Designing a minibinder against an Asp23/Gls24 family protein

The target is an Asp23/Gls24 family envelope stress response protein from Coriobacteriia.

Target sequence: MEEKLNVDGLTIAPGVVETILSLAISQIDGVAIIGAPRMSEGVISAFNKRHASQGIIVTAEEEKITVEVHVQVYYGFRLPEVAAQIRSTTADALKSQVGVDVAAVNVFIDAIQFME

Starting binder sequence: MDEEIIEKILDTDFEESLQRIEQLIEERGERKSREERRRRELILEYLRENANDEDFDEEEGKHILRQVAEAILQ

Predicted structure:
């Protein structure tokens, strides 16, 4: 059963927010993969497995939106900078394209990728 | 259980966890290739360099260390 987001009287279709965020985050320098399937299989529950394969989990509790972002980052990028860009990109995209304010963005860097 | 070993490695501050994983790499080694061992060592040094940044999140760093340790033990 899919969970809809209701914030400020708006109802958002399942998956729309995740798609918007995935597109925006994928363009950040240093972001290699969002929600790689291999990384999600060993440590994530069945419910989180579906969300981890998209790499983005959006929750709304008490009218607060929290976003969890799982990425793989290319070796050589400054991790605090990449994380900060993910947080700002997520907040900006939610505000500009969805019209909502985010309470928190939790960034998980699940692996470091080497460019071949 | 490997998970128990990993929890003990990570049940301390970030620098100590990193040192414990360095020891694990040396003890277990990457049996398949020297390149895989080198990449793991590069990741640890890269994390150590990132840890000098005031904005570095040590819990995020430990998340990466967990993935490295899991790869070594599997």
């Amino acid at each position: 059963m899919e969970e809809k987001l209701n914030v400020d009287g708006l109802t958002i279709a399942p998956g729309v927010v995740e798609t918007i965020l995935s597109l925006a985050i994928s363009q950040i320098d240093g972001v290699a993969i969002i929600g790689a399937p291999r990384m999600s299989e060993g440590v994530i529950s069945a419910f989180n497995k579906r969300h981890a394969s998209q790499g983005i989990i959006v929750t709304a509790e008490e009218e607060k939106i929290t976003v969890e972002v799982h990425v793989q980052v290319y070796y050589g990028f400054r991790l605090p900078e990449v994380a900060a860009q993910i947080r700002s990109t997520t907040a900006d995209a939610l505000k500009s394209q969805v019209g909502v304010d985010v309470a928190a963005v939790n960034v998980f860097i699940d692996a470091i990728q080497f460019m071949e | 259980m490997d998970e128990e070993i990993i929890e003990k490695i990570l049940d301390t501050d970030f620098e100590e966890s990193l040192q414990r994983i360095e020891q694990l790499i040396e003890e277990r080694g990457e049996r398949k290739s020297r390149e895989e061992r080198r990449r793991r060592e590069l990741i640890l040094e890269y994390l150590r360099e990132n840890a000098n940044d005031e904005d570095f999140d040590e819990e995020e760093g430990k998340h990466i260390l967990r993935q490295v340790a899991e790869a070594i033990l599997q």

Every structure and every change in binding described here is a computer prediction, not a laboratory measurement.

1. What does p.Asn50Gln do in the binder's third helix? Predicted affinity is about the same, so the starting design remains the parent sequence. Like asparagine, the longer glutamine rests against target Leu79 and hydrogen bonds to its backbone, which suggests that either amide can do this job.

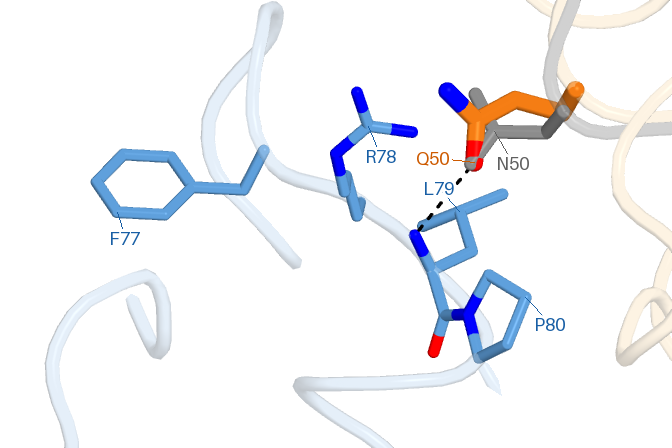
Binder p.Asn50Gln, with the old side chain in gray, the new one in orange and target Phe77, Arg78, Leu79 and Pro80 in blue. Here and below, any dashes link polar atoms that lie close in one sampled model; a bond that most other predictions lack is treated as absent in the text.

2. How do p.Leu47Phe and p.Asn50Leu fare together in that helix? The variant is expected to be a far weaker binder and is dropped. It cannot be placed reliably on the target. Leucine lacks the amide that bonds to the backbone of target Leu79, and phenylalanine adds bulk where binder Leu47 only grazes that residue, so either could be responsible.

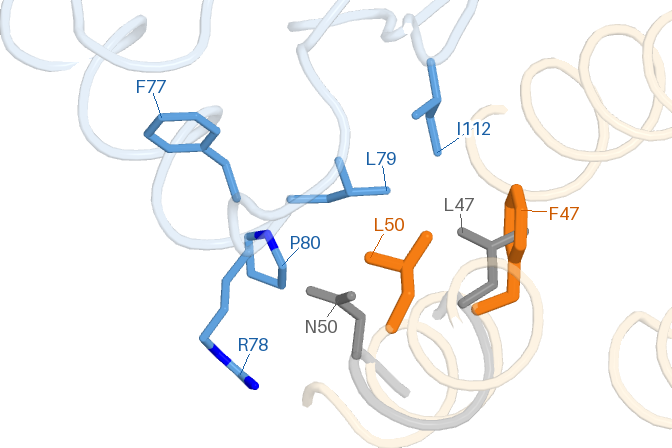
Binder p.Leu47Phe and p.Asn50Leu near target Phe77, Leu79, Pro80 and Ile112.

3. What about p.Glu59Ala in the fourth helix? The prediction hardly moves, and the parent sequence stays. Neither side chain keeps a contact with the target. Next door, binder Glu60 gains a salt bridge to target Arg87, with no evident benefit.

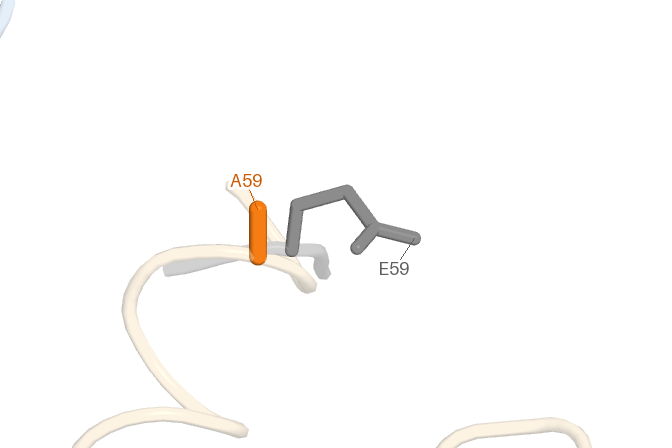
Binder p.Glu59Ala, with no target residue close enough to be drawn.

4. What follows from p.Leu47Trp in the third helix and p.Asp55Tyr in the loop after it? The pair comes out far behind in the prediction and is discarded. The original residues only brush target Leu79 and Pro80, respectively. Large rings may not fit there, but without a dependable model of the complex that remains a guess.

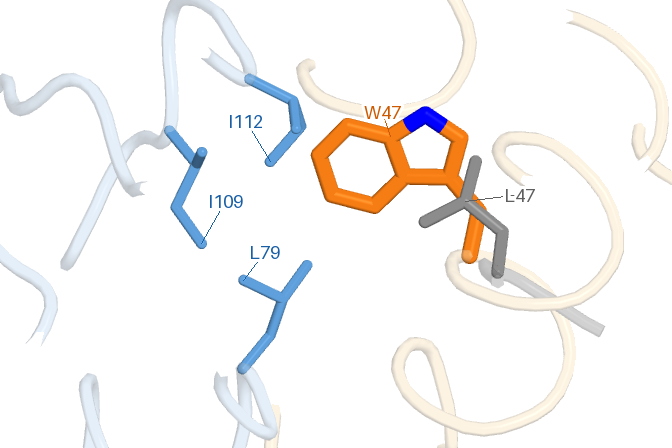
Binder p.Leu47Trp beside target Leu79, Ile109 and Ile112.

5. How does the loop respond to p.Asp53Leu and p.Asp57Lys? Predicted affinity is essentially unchanged, and neither is kept. Binder position 53 lets go of target Pro80, while Lys57 finds a hydrogen bond to target Asn106. Binder Phe56 gains contact with target Leu79 and Ala83, but binder Asn50 loses its hold on that leucine, so gains and losses may cancel.

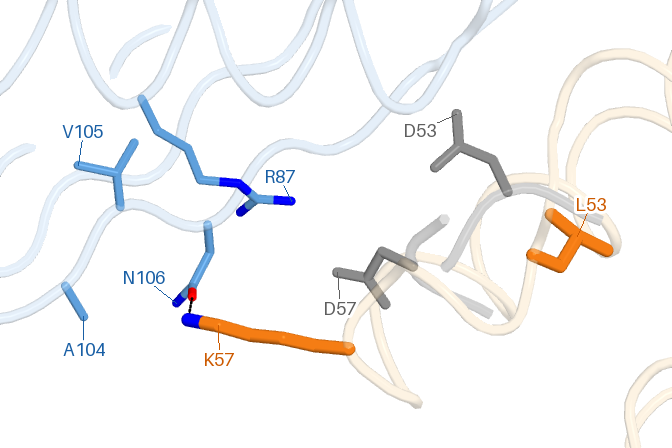
Binder p.Asp57Lys and p.Asp53Leu near target Arg87 and Asn106, with the old binder laid onto the new pose.

6. What is the effect of p.Tyr46Phe in the third helix? It is computed to be unfavorable, so tyrosine stays. Both rings lie against target Tyr75, Gly76, Phe77, Leu79 and Ile112, but only tyrosine has a hydroxyl to bond with the backbone of target Phe77. With the packing preserved, that missing hydrogen bond is the likely cause.

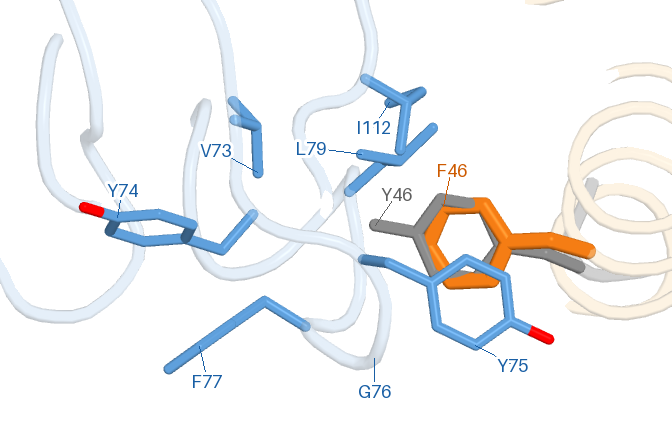
Binder p.Tyr46Phe among target Tyr75, Gly76, Phe77, Leu79 and Ile112.

7. Where do p.Ile43Arg, p.Asp53Lys and p.His63Phe lead? Predicted affinity is far lower, and all three are set aside. No trustworthy bound structure emerges. In the parent sequence, Ile43 meets target Ile112 and Phe114, Asp53 meets target Pro80, and His63 hydrogen bonds to target Asp110. Putting a charge on a hydrophobic patch or removing that bond could each hurt, and this step cannot separate them.

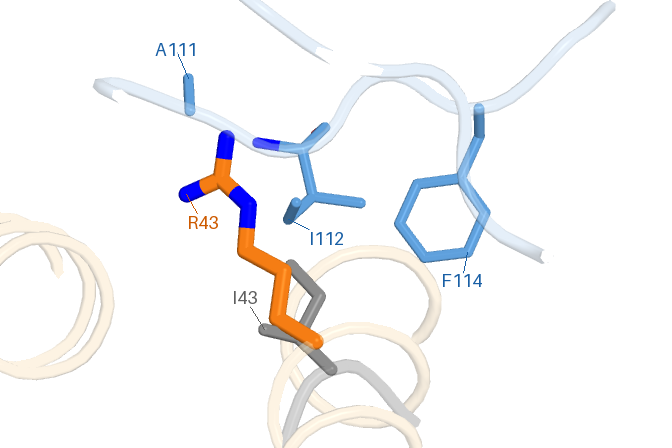
Binder p.Ile43Arg near target Ala111, Ile112 and Phe114, with the variant laid onto the earlier pose.

8. What happens with p.Arg39Lys and p.Asn50Glu, both in the third helix? This design is expected to be a weaker binder and is not kept. Binder Lys39 still touches target Phe114 but lacks arginine's salt bridge to target Glu116. Binder Glu50 keeps a backbone bond to target Leu79 and adds a salt bridge to target Arg78, apparently too little to offset what the pair costs.

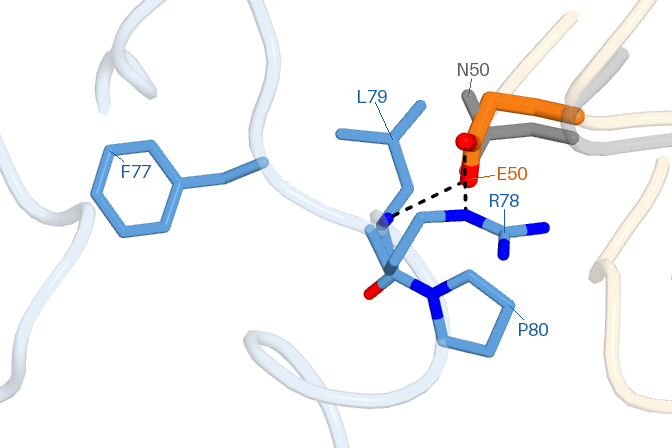
Binder p.Asn50Glu beside target Phe77, Arg78, Leu79 and Pro80.

9. How does p.Ile43His fare alone? It is computed to be highly unfavorable, so isoleucine remains. The variant has no reliable docking arrangement. Binder Ile43 sits against target Ile112 and Phe114, and a polar ring probably suits those greasy side chains poorly. The arginine in step 7 fits the same reading.

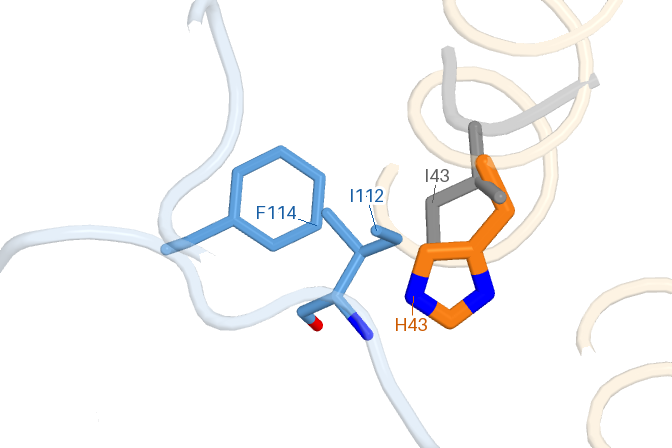
Binder p.Ile43His near target Ile112 and Phe114, with the variant laid onto the earlier pose.

10. What does p.Ile64Leu do in the fourth helix? It is expected to enhance affinity, and the variant becomes the parent sequence. The side chain keeps target Ile112 and trades target Ile109 for Ala111, so moving its branch point may improve the fit against this strand. Binder His63 loses its packing against target Asp110. Binder Glu60 pairs with target Arg87, although that bridge brings no gain in step 3.

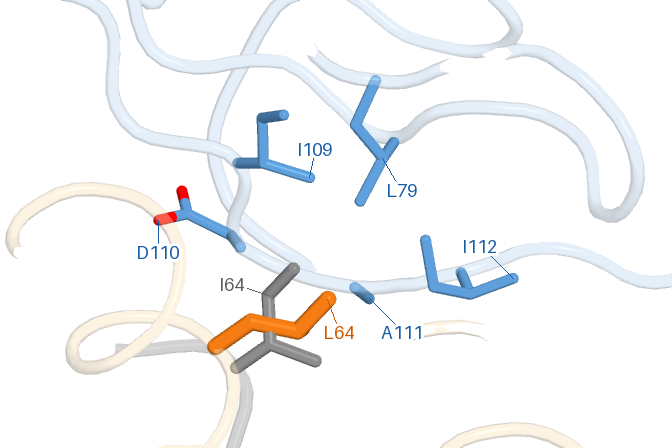
Binder p.Ile64Leu beside target Ile109, Ala111 and Ile112.

11. And p.Glu60Gln, one turn earlier in that helix? It comes out level in the prediction, so glutamate stays. The neutral amide gives up the salt bridge to target Arg87, instead lying against target Phe108 and Ile109 and bonding to the latter's backbone. Other contacts shuffle too, and the two arrangements seem about equally useful.

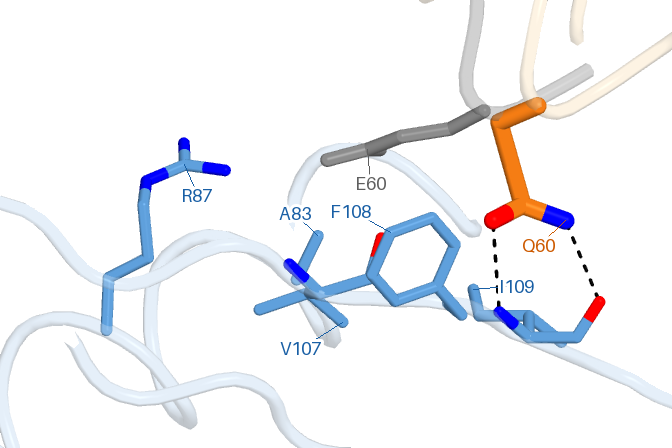
Binder p.Glu60Gln near target Arg87, Phe108 and Ile109.

12. What comes of combining p.Leu42Phe, p.Leu47Met and p.His63Gln? The trio is expected to reduce affinity sharply and is dropped. In the parent sequence, Leu42 nestles against target Tyr75 and Phe114, Leu47 skims target Leu79, and His63 contacts target Phe108, Ile109 and Asp110. The variant's placement is too uncertain to show which substitution matters.

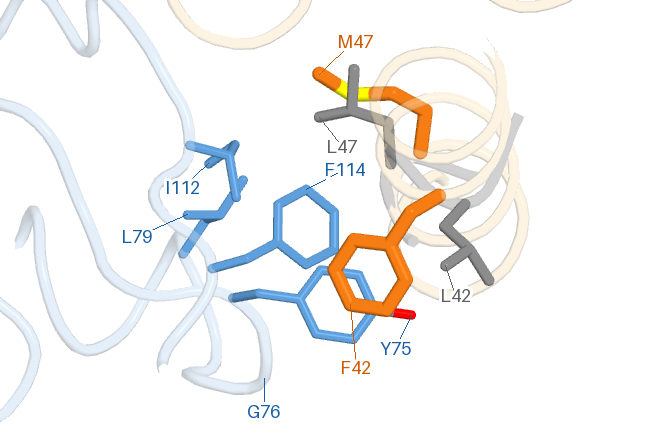
Binder p.Leu42Phe and p.Leu47Met near target Tyr75, Leu79 and Phe114, with the variant laid onto the earlier pose.

13. How about p.Tyr46Ile, p.Asp55Trp and p.Leu64Met? Predicted affinity is much lower, leaving the parent sequence in place. There is no credible complex to inspect. Isoleucine cannot make tyrosine's bond to target Phe77, but the bulky loop residue or the replacement of binder Leu64 may also contribute.

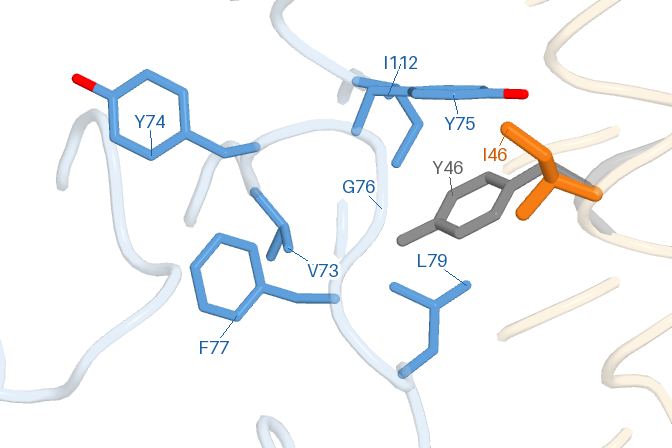
Binder p.Tyr46Ile near target Tyr75, Phe77 and Leu79, with the variant laid onto the earlier pose.

14. What do p.Tyr46Met and p.Gln67Ala do together? They come out behind in the prediction and are not carried forward. Binder Met46 keeps hydrophobic contact with target Tyr75, Leu79 and Ile112 but loses Gly76 and Phe77, including the backbone bond. In the binder's fourth helix, Ala67 scarcely reaches target Asp110, which glutamine leans on. Either loss could explain the result.

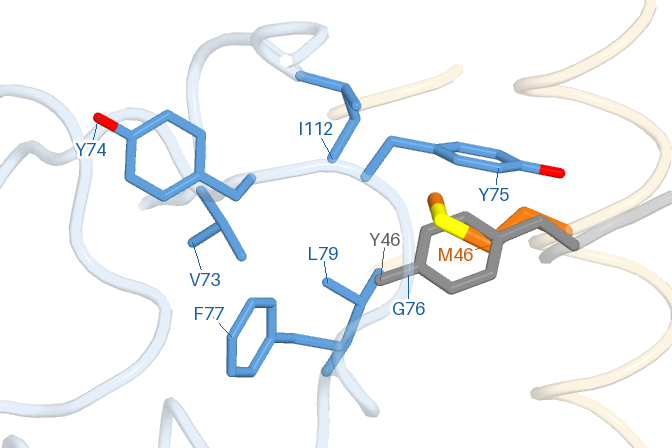
Binder p.Tyr46Met among target Tyr75, Phe77, Leu79 and Ile112.

15. What is the result of p.Tyr46Trp with p.Asp53Asn and p.Asp55Glu? The combination is computed to be strongly unfavorable and is discarded. No bound arrangement is well supported. Tryptophan may be too large for tyrosine's site, and neutral Asn53 cannot keep the binder's salt bridge to target Arg78, but neither idea is tested alone.

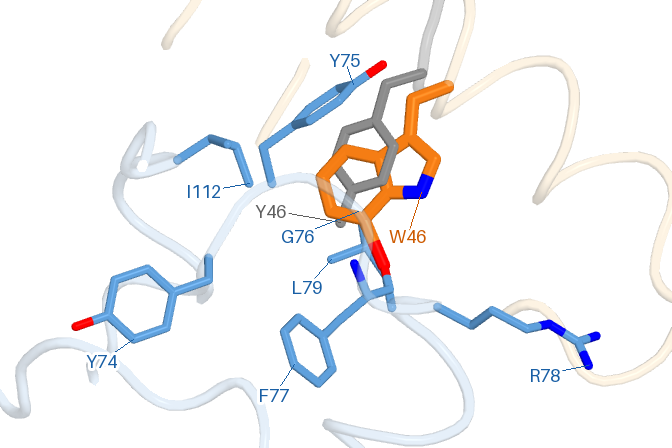
Binder p.Tyr46Trp near target Tyr75, Phe77, Arg78 and Leu79.

16. What does p.Gln67Ala do by itself? Predicted affinity is lower, so glutamine stays. The short alanine all but loses contact with target Asp110, and a new contact between binder Glu60 and target Val107 does not appear to compensate. This substitution could therefore account for step 14, leaving methionine's effect there unresolved.

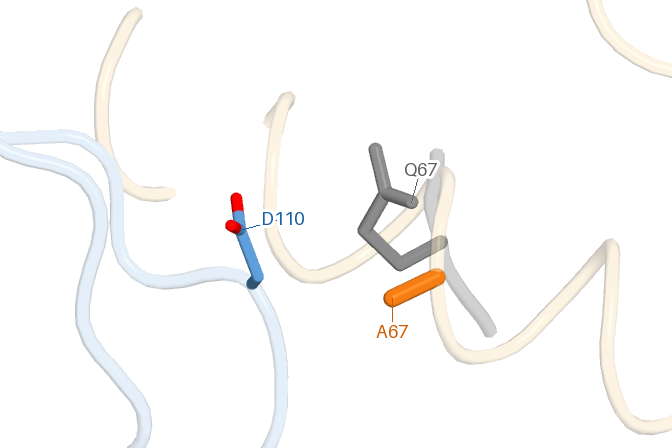
Binder p.Gln67Ala beside target Asp110.

17. How does the design respond to p.Leu42Glu and p.Leu64His? It is expected to be a weaker binder, and both leucines stay. Binder Glu42 retains target Tyr75 but loses Phe114. Binder His64 adds a backbone bond to target Ile109, while the salt bridge to target Arg87 disappears. Polar groups may be costly against these hydrophobic surfaces, even when new hydrogen bonds form.

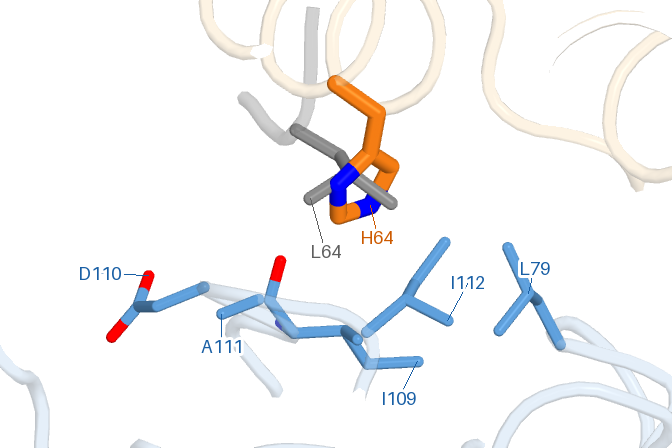
Binder p.Leu64His beside target Ile109, Ala111 and Ile112.

18. What happens when p.Tyr46Met is paired with p.Asn50Gln? The pair comes out ahead in the prediction and enters the parent sequence. Binder Met46 packs against target Tyr75, Leu79 and Ile112, while binder Gln50 bonds to the backbones of both target Phe77 and Leu79. Glutamine, which makes no difference in step 1, seems to take over the bond that tyrosine gives up. The binder also shifts, moving its Arg39 from target Phe114 to Pro37 and Ala111, so the gain cannot be assigned to one substitution or contact.

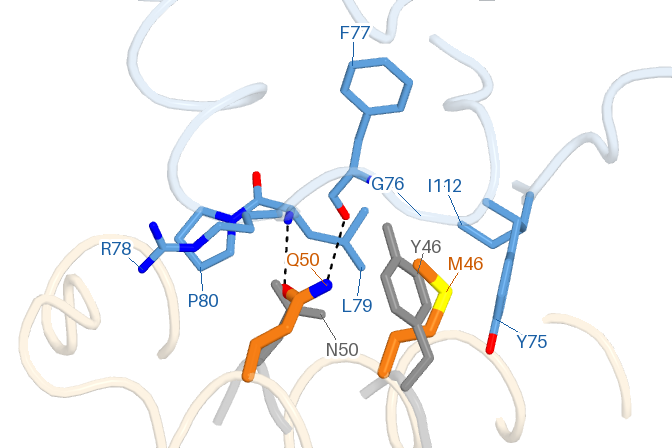
Binder p.Tyr46Met and p.Asn50Gln with target Tyr75, Phe77, Arg78, Leu79 and Ile112.

19. What do p.Glu22Arg, p.Arg39Asn and p.Glu59Ala bring? Predicted affinity is higher, and all three are kept. Binder Asn39 leaves target Pro37, stays against Ala111 and gains a bond to the backbone of target Ile112. Binder Arg40 and Ile43 both pick up target Ile109. Binder positions 22, in the second helix, and 59 make no lasting target contact before or after. That makes Asn39 a plausible contributor, though the step does not isolate it.

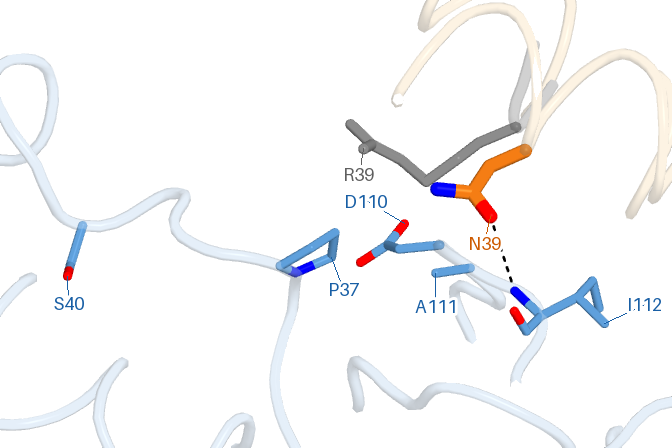
Binder p.Arg39Asn near target Pro37, Ala111 and Ile112.

The design from step 19 is the best overall and is expected to be a far stronger binder than the start, with a confidently modelled interface. It carries p.Glu22Arg, p.Arg39Asn, p.Tyr46Met, p.Asn50Gln, p.Glu59Ala and p.Ile64Leu.

Final binder sequence: MDEEIIEKILDTDFEESLQRIRQLIEERGERKSREERRNRELILEMLREQANDEDFDEAEGKHLLRQVAEAILQ

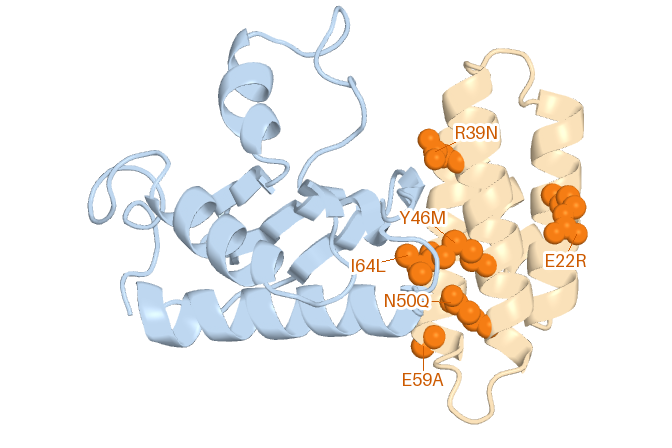
The whole final complex, with the target in pale blue, the binder in pale orange and side chains that differ from the start as orange spheres.

Against this target, the predictions favor a hydrophobic center built from medium-sized side chains. Binder Leu42, Ile43, Met46, Leu47 and Leu64 together cover target Tyr75, Leu79, Pro80, Ile109, Ile112 and Phe114. Single substitutions support isoleucine over histidine at binder position 43, and leucine over isoleucine at 64.

Around that center, they favor polar side chains that reach the target's backbone. Binder Asn39 bonds to target Ile112, Arg40 to target Ile109, Gln50 to target Phe77 and Leu79, and Gln67 to target Val107. A partner for target Phe77 appears valuable, whether it is binder Tyr46 or Gln50 alongside Met46. Binder Asp53 and Asp55 pair with target Arg78, and binder Glu60 with target Arg87, although that last bridge looks replaceable.

The predictions argue against polar residues in the hydrophobic center, against leaving the backbone of target Phe77 without a partner, and against trimming binder Gln67 to alanine. New aromatic rings at binder positions 42, 47 and 55 also look risky, though they appear only alongside other substitutions.